A tryptophan on a helix of FlgN, a flagellar protein from Advenella, is the landmark of this site, which also includes a nonpolar patch and several charged side chains. Structures and binding effects here are model predictions, and experiments might show otherwise.

Target sequence: MTAHIDSFPPSLSRQILEQLVLETEIAKQFLQILNDECATLMEFSSPEPLRELAQKKWQIGQQLEAAYKERMQLVQSRFPVSATQHGLADILERLDPQQQDDLAKQWNSYNELVAQAKSLNESNAIMIHSYLKYNQDALDSLNRAAGVQHTYDGKGMRKPVSTGKPLASA

Starting minibinder, 73 residues: MSEKEKEEFEELFAEFLELGGDDSEEIIKAFEKFLNKIDEYKDGDESSKLIEIFYTFALSELISLRFLFIEKN

Co-folded model of the target and the binder:
Amino acid sequence: MTAHIDSFPPSLSRQILEQLVLETEIAKQFLQILNDECATLMEFSSPEPLRELAQKKWQIGQQLEAAYKERMQLVQSRFPVSATQHGLADILERLDPQQQDDLAKQWNSYNELVAQAKSLNESNAIMIHSYLKYNQDALDSLNRAAGVQHTYDGKGMRKPVSTGKPLASA
Amino acid sequence: MSEKEKEEFEELFAEFLELGGDDSEEIIKAFEKFLNKIDEYKDGDESSKLIEIFYTFALSELISLRFLFIEKN
């Protein structure tokens, strides 16, 4: 008797792996856009290149979200998640090692890419906030006659959010 | 920026951040509103050019916040 009898069917495990491979390829594209963003910010001359990168980032982000939703539907179609289950990470802990190896490796690879993208985005955000501060100061100088001043450094642009997840704020 | 412009930006920013993962039609509309604000100020006077740049930076950061910092399972 082994605890491994509760493994995924082989065909479902293969489908989930294929979705994770797709998610990983999309995440690589997102990371490349962040690299291009970094280069654009370091040599910023006009807003058009950054605007074009933002549109590409938007399109790739939507593809990533769609792929994530497909993966969640695959997992939930076979192993309905109870109120206490947390998706693929929880299921991987229960998998038979014979089925788990490729899936766990791909999951770790995906998460490492996302961590790299988050780190680069944080670096880019420092440059963006510096530009926003200088830009706001210039606007305030031009609009002094209006008698109203506003700063975005801690209010609208950068909330003190360690994850960027919650919908409950403002 | 004028008080009206600051209020418009804050409304767009909040709308973008408050939309959940299942609000795809609404988030698409919010993204397009941001692009239209950028285009509204394009090729204007010095103040308008600064506002265009401001919206462009804000949009780039908001997109990253939406897609990178949502926890995946």

All three binder helices touch that tryptophan, target Trp58, and helix 3 also covers the patch formed by target Phe44, Leu50, Ile128, Tyr131 and Leu132. Substitutions are always in the binder, and each mutant is compared with the baseline, the best design so far.

Mutant 1 combines Ile38Tyr in helix 2 with Glu61Tyr in helix 3. Ile38 grazes target Arg51, while Glu61 hydrogen-bonds to target His129. Predicted binding is greatly reduced. No reliable pose emerges, so the lost hydrogen bond and added bulk are only possible causes.

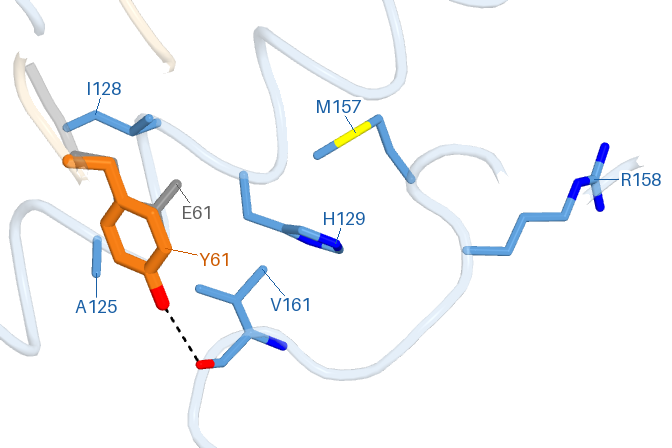
Glu61Tyr near target Ala125, Ile128 and His129, with the old side chain gray, the new one orange and target residues blue. Dashes in these pictures mark polar contacts in a single prediction; the text goes by what most predictions agree on, which may be fewer bonds.

Mutant 2 carries Phe54Ile in helix 3 and Lys72Val in the C-terminal tail. Phe54 rests on target Leu132, and Lys72 scarcely reaches target Tyr68. It ranks better and becomes the baseline. In a shifted pose, Ile54 meets target Leu132, Asn135, Gln136 and Leu139. Val72 lies against target Tyr68, Tyr110 and Val114, with a backbone hydrogen bond to target Arg71. Better nonpolar packing at either position could be responsible.

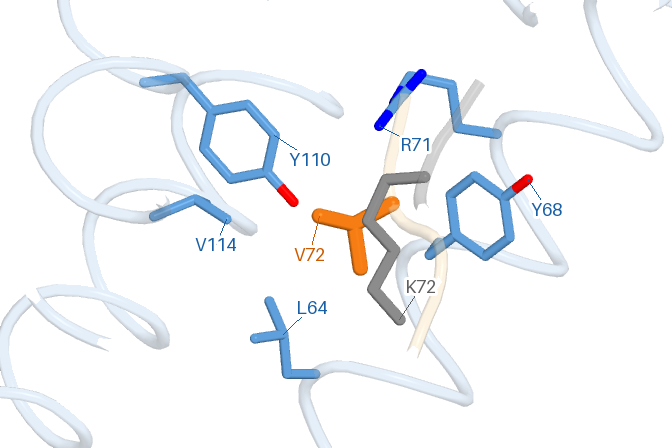
Lys72Val beside target Tyr68, Arg71, Tyr110 and Val114.

Mutant 3 introduces Leu17Arg in helix 1 and Leu59Phe in helix 3, where neither leucine has a lasting target contact. Predicted binding is improved, and both are kept. Arg17 stays off the interface, whereas Phe59 reaches target Ala54 and Gln55, suggesting that the larger ring adds useful coverage.

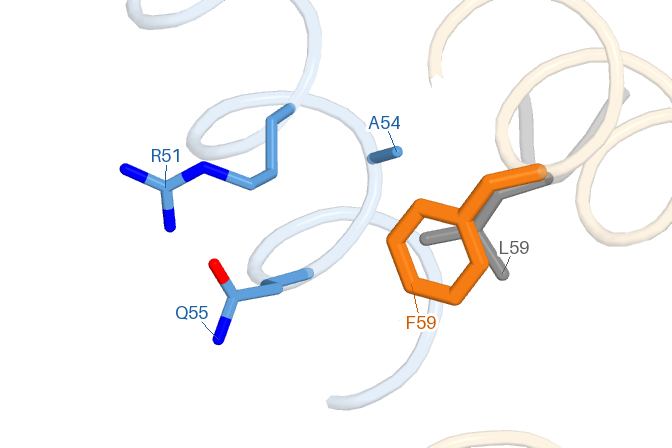
Leu59Phe with target Arg51, Ala54 and Gln55.

Mutant 4 makes two helix 3 substitutions, Ser48Phe and Ile63Val. Ser48 has no stable target partner, while Ile63 sits against target Ala54, Lys57 and Trp58. It scores far below the baseline. Phe48 gains no contact, Val63 loses target Ala54, and binder Phe31 leaves target Trp58. The shorter valine may underfill this spot.

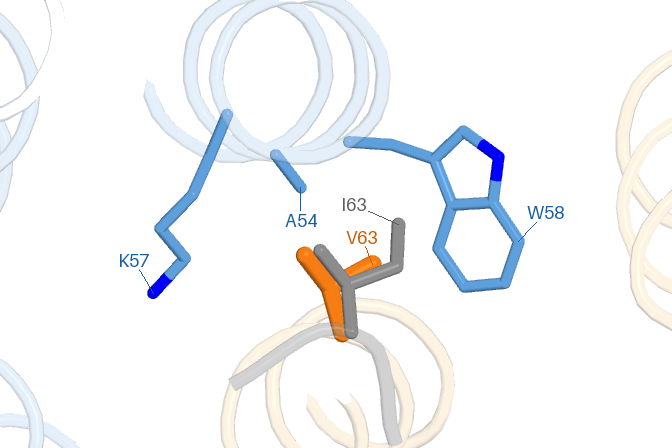
Ile63Val facing target Ala54, Lys57 and Trp58.

Mutant 5 joins N-terminal Met1Gln and Ser2Tyr to Leu35Ser in helix 2. Met1 touches target Leu139, Ser2 is free, and Leu35 lies along target Arg51 and Gln55. The design ranks worse. Tyr2 takes over the methionine's contact, but Ser35 offers only a backbone hydrogen bond to target Arg51, probably a poor exchange for leucine's packing.

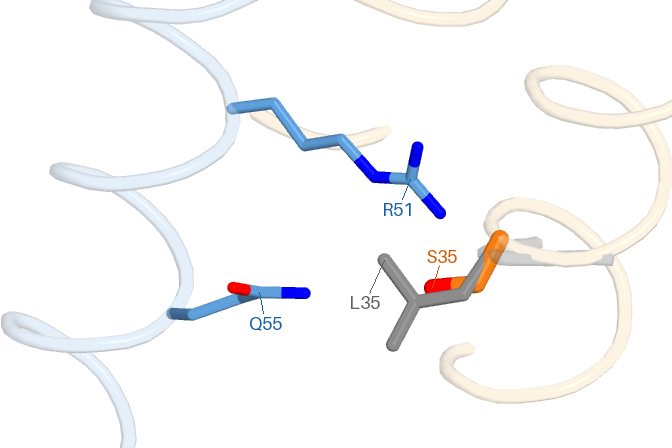
Leu35Ser next to target Arg51 and Gln55.

Mutant 6 has Ser24Gly and Glu25Lys, at helix 2 positions without persistent target contacts. Predicted binding is essentially unchanged, and neither is retained. The new residues do not engage the target either, consistent with a peripheral location.

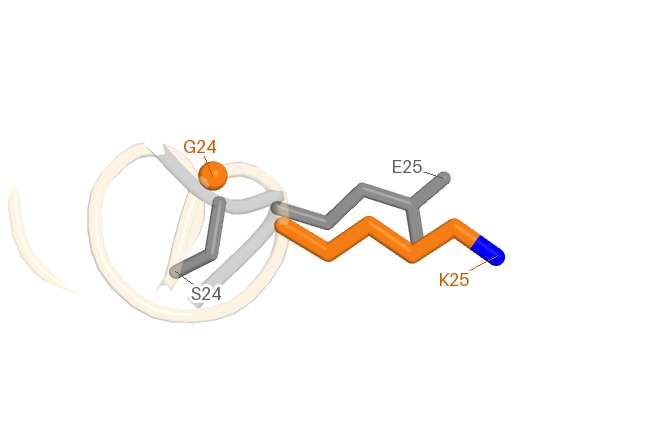
Ser24Gly and Glu25Lys, with no target residue near enough to draw.

Mutant 7 combines Lys6Leu in helix 1, Ile54Ala, and Glu71Lys in the tail. Lys6 forms a salt bridge with target Asp140, Ile54 contacts target Asn135, Gln136 and Leu139, and Glu71 brushes target Tyr68 and Lys118. It ranks about level, so the baseline stands. Leu6 and Ala54 make only glancing contacts, while Lys71 settles on target Tyr68. Either the lost interactions matter little or the gains offset them.

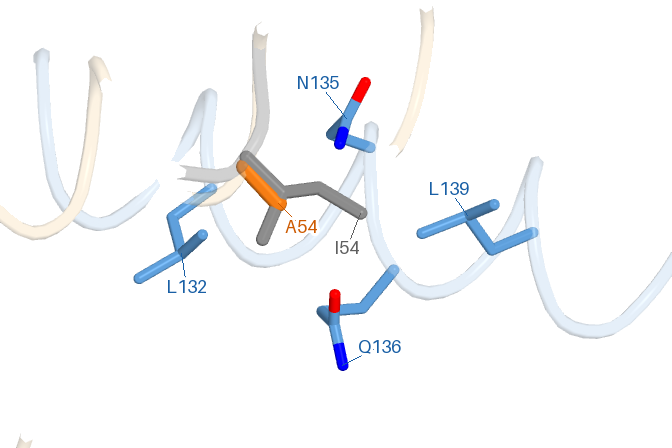
Ile54Ala among target Leu132, Asn135, Gln136 and Leu139.

Mutant 8 pairs Leu50Phe in helix 3 with Val72Lys. Binder Leu50 touches target Asn135 and Leu139, and Val72 rests on target Tyr68 and Val114. Predicted binding is sharply reduced. The complex cannot be placed with confidence, but returning a charge to the tail's nonpolar seat may hurt, as may the bulkier ring.

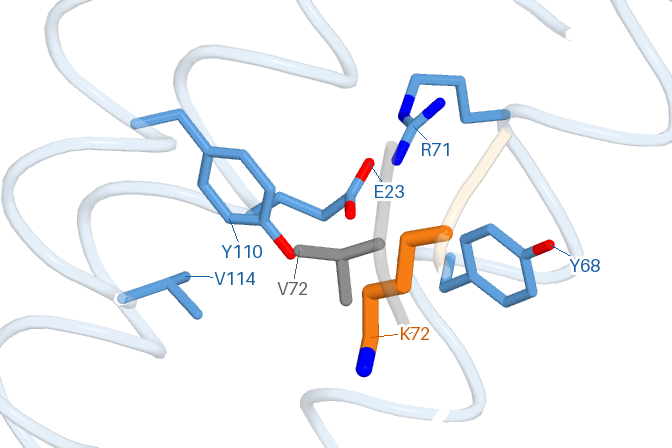
Val72Lys near target Glu23, Tyr68, Tyr110 and Val114.

Mutant 9 carries Tyr41Leu in helix 2, with Ile51Pro and Ser60Lys in helix 3. Tyr41 lacks a steady target partner, Ile51 grazes target Leu139, and Ser60 nestles against target Leu50 and Ile128. It ranks far worse. With no dependable pose, the cause is uncertain: proline can disrupt a helix, and lysine may not fit the serine's space.

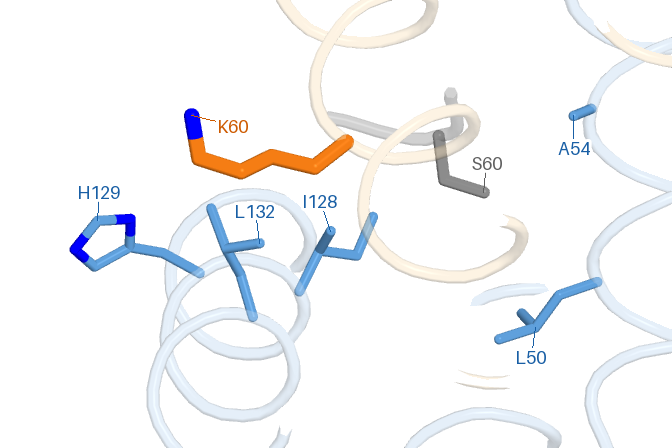
Ser60Lys amid target Leu50, Ala54, Ile128 and Leu132.

Mutant 10 brings together Lys6Leu, Phe31Met in helix 2 and Phe57Leu in helix 3. Lys6 pairs with target Asp140, Phe31 contacts target Gln55 and Trp58, and Phe57 spans the nonpolar patch. It scores above the baseline and replaces it. Leu6 leaves the interface, Met31 keeps target Trp58, and Leu57 keeps target Ile128, Tyr131 and Leu132. Smaller hydrophobic residues may fit more easily, though the contacts alone do not explain the gain.

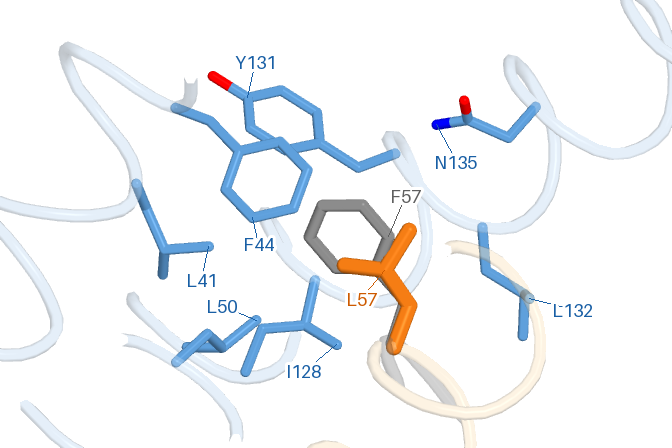
Phe57Leu against target Phe44, Leu50, Ile128, Tyr131 and Leu132.

Mutant 11 consists of Ser2Thr, Ser60Ala and Glu71Lys. Ser2 is free, Ser60 abuts target Leu50 and Ile128, and Glu71 now forms a salt bridge with target Lys118. Predicted binding is improved, and all three carry forward. Thr2 stays free, Lys71 skims target Tyr68, and Ala60 keeps the serine's neighbors. A methyl group plausibly suits those nonpolar surroundings better than a hydroxyl, although its effect is not isolated.

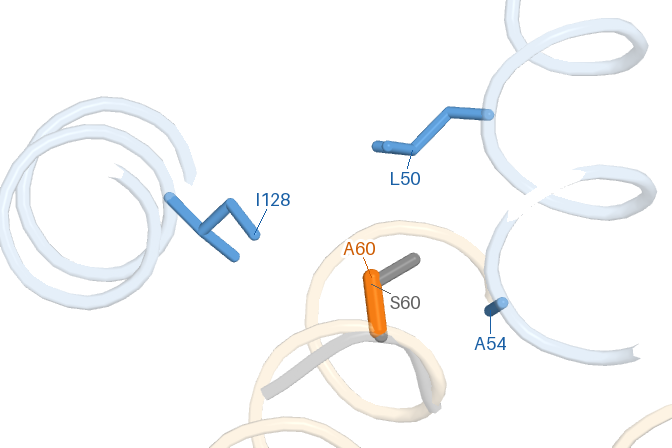
Ser60Ala beside target Leu50, Ala54 and Ile128.

Mutant 12 couples Met1Val with Ile27His in helix 2. Met1 leans on target Leu139, and Ile27 on target Trp58. The pair scores far below the baseline. Val1 contacts target Leu139 and Asn143, but His27 hardly reaches the tryptophan, making lost hydrophobic cover there the likelier cause.

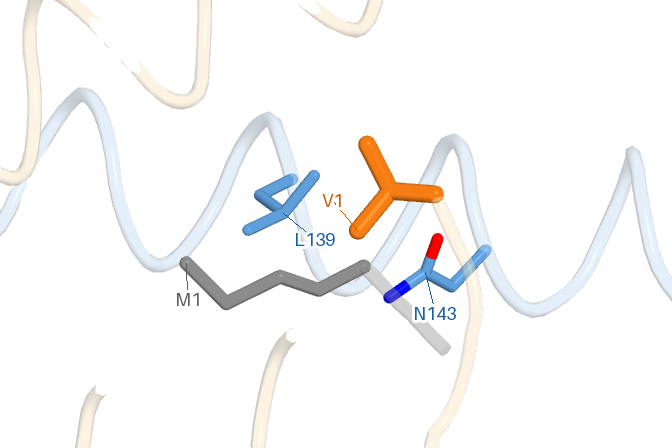
Met1Val with target Leu139 and Asn143.

Mutant 13 places Ile53Glu, Leu57Arg and Ala60Glu along helix 3. Ile53 touches target Phe44, Pro47 and Asn135, while Leu57 and Ala60 cover the nonpolar patch. Predicted binding is strongly reduced. Glu53 hydrogen-bonds to target Asn135, but both it and Arg57 lose target Phe44, and Glu60 approaches the like charge of target Glu37. Charge burial and repulsion probably both contribute.

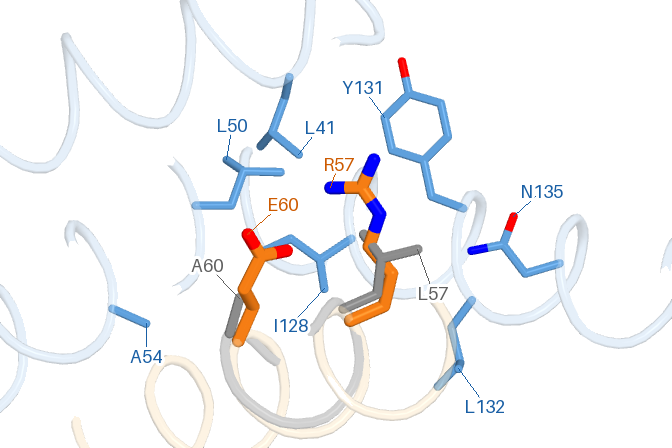
Leu57Arg and Ala60Glu near target Leu50, Ile128, Tyr131 and Leu132.

Mutant 14 alters the same helix with Tyr55Phe, Thr56Leu and Ser64Arg. Tyr55 has no regular target contact, Thr56 meets target Pro47, Leu50 and Arg51, and Ser64 hydrogen-bonds to target Lys57 and, through backbone, Asn121. It ranks much worse. Phe55 remains unengaged, Leu56 loses target Leu50, and Arg64 lies on target Asn121 and Ala125 without either hydrogen bond. The larger side chains may crowd the helix out of position.

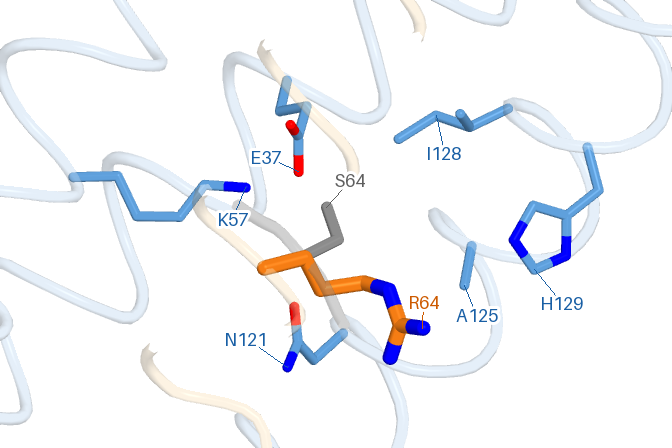
Ser64Arg among target Glu37, Lys57, Asn121 and Ala125.

Mutant 15 contains Leu50Val, Ile53Glu and Ile63Leu. The original residues contact, respectively, target Ala138 and Leu139; target Phe44, Pro47 and Asn135; and target Ala54, Lys57 and Trp58. Predicted binding is reduced. Val50 meets target Asn135 and Leu139, Glu53 retains only target Pro47, and Leu63 loses target Lys57, while binder Phe67 slips off target Lys57 and Trp58. The added charge or altered branching could each loosen the packing.

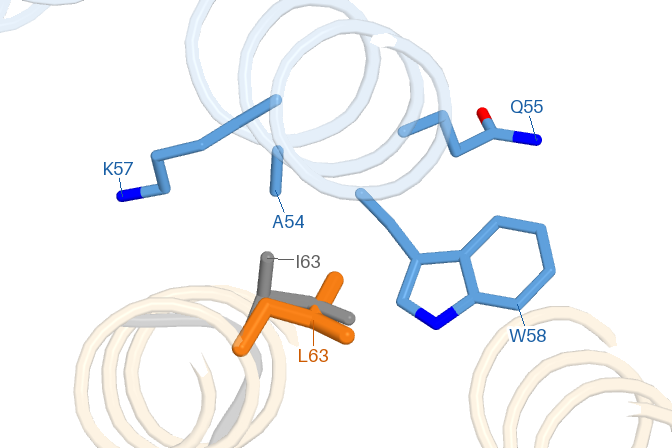
Ile63Leu facing target Ala54, Gln55, Lys57 and Trp58.

The best design overall is mutant 11, which ranks far better than the start and has a confidently predicted interface. It carries Ser2Thr, Lys6Leu, Leu17Arg, Phe31Met, Phe54Ile, Phe57Leu, Leu59Phe, Ser60Ala, Glu71Lys and Lys72Val.

Final sequence: MTEKELEEFEELFAEFRELGGDDSEEIIKAMEKFLNKIDEYKDGDESSKLIEIIYTLAFAELISLRFLFIKVN

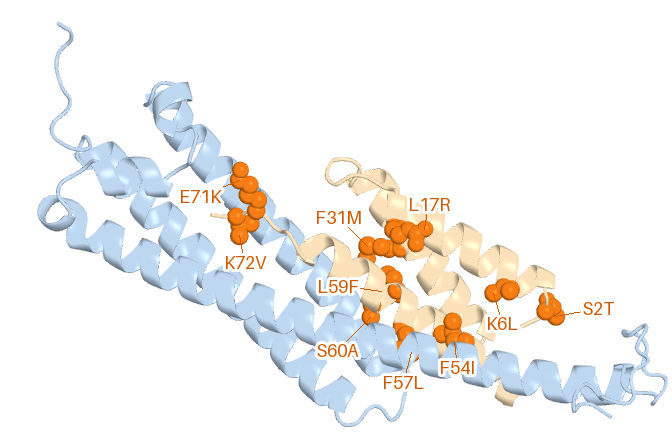
The final complex, with the target pale blue, the binder pale orange and side chains that differ from the start as orange spheres.

Because substitutions come in groups, preferences at single positions remain inferences. The predictions favor a closely fitting, largely nonpolar face on binder helix 3: Ile53 and Leu57 on the patch, a small Ala60 beside them, and an aromatic Phe59 over target Ala54 and Gln55. Around target Trp58 they favor hydrophobic residues at binder positions 27, 31, 63 and 67, with isoleucine preferred at 63. Binder Glu61 and Ser64 supply hydrogen bonds to target His129 and Lys57, and a nonpolar Val72 seats the tail by target Tyr68 and Val114. The predictions disfavor charges at binder positions 53, 57, 60 and 72, polar replacements at 27 and 35, extra bulk at 56, 61 and 64, and proline within helix 3.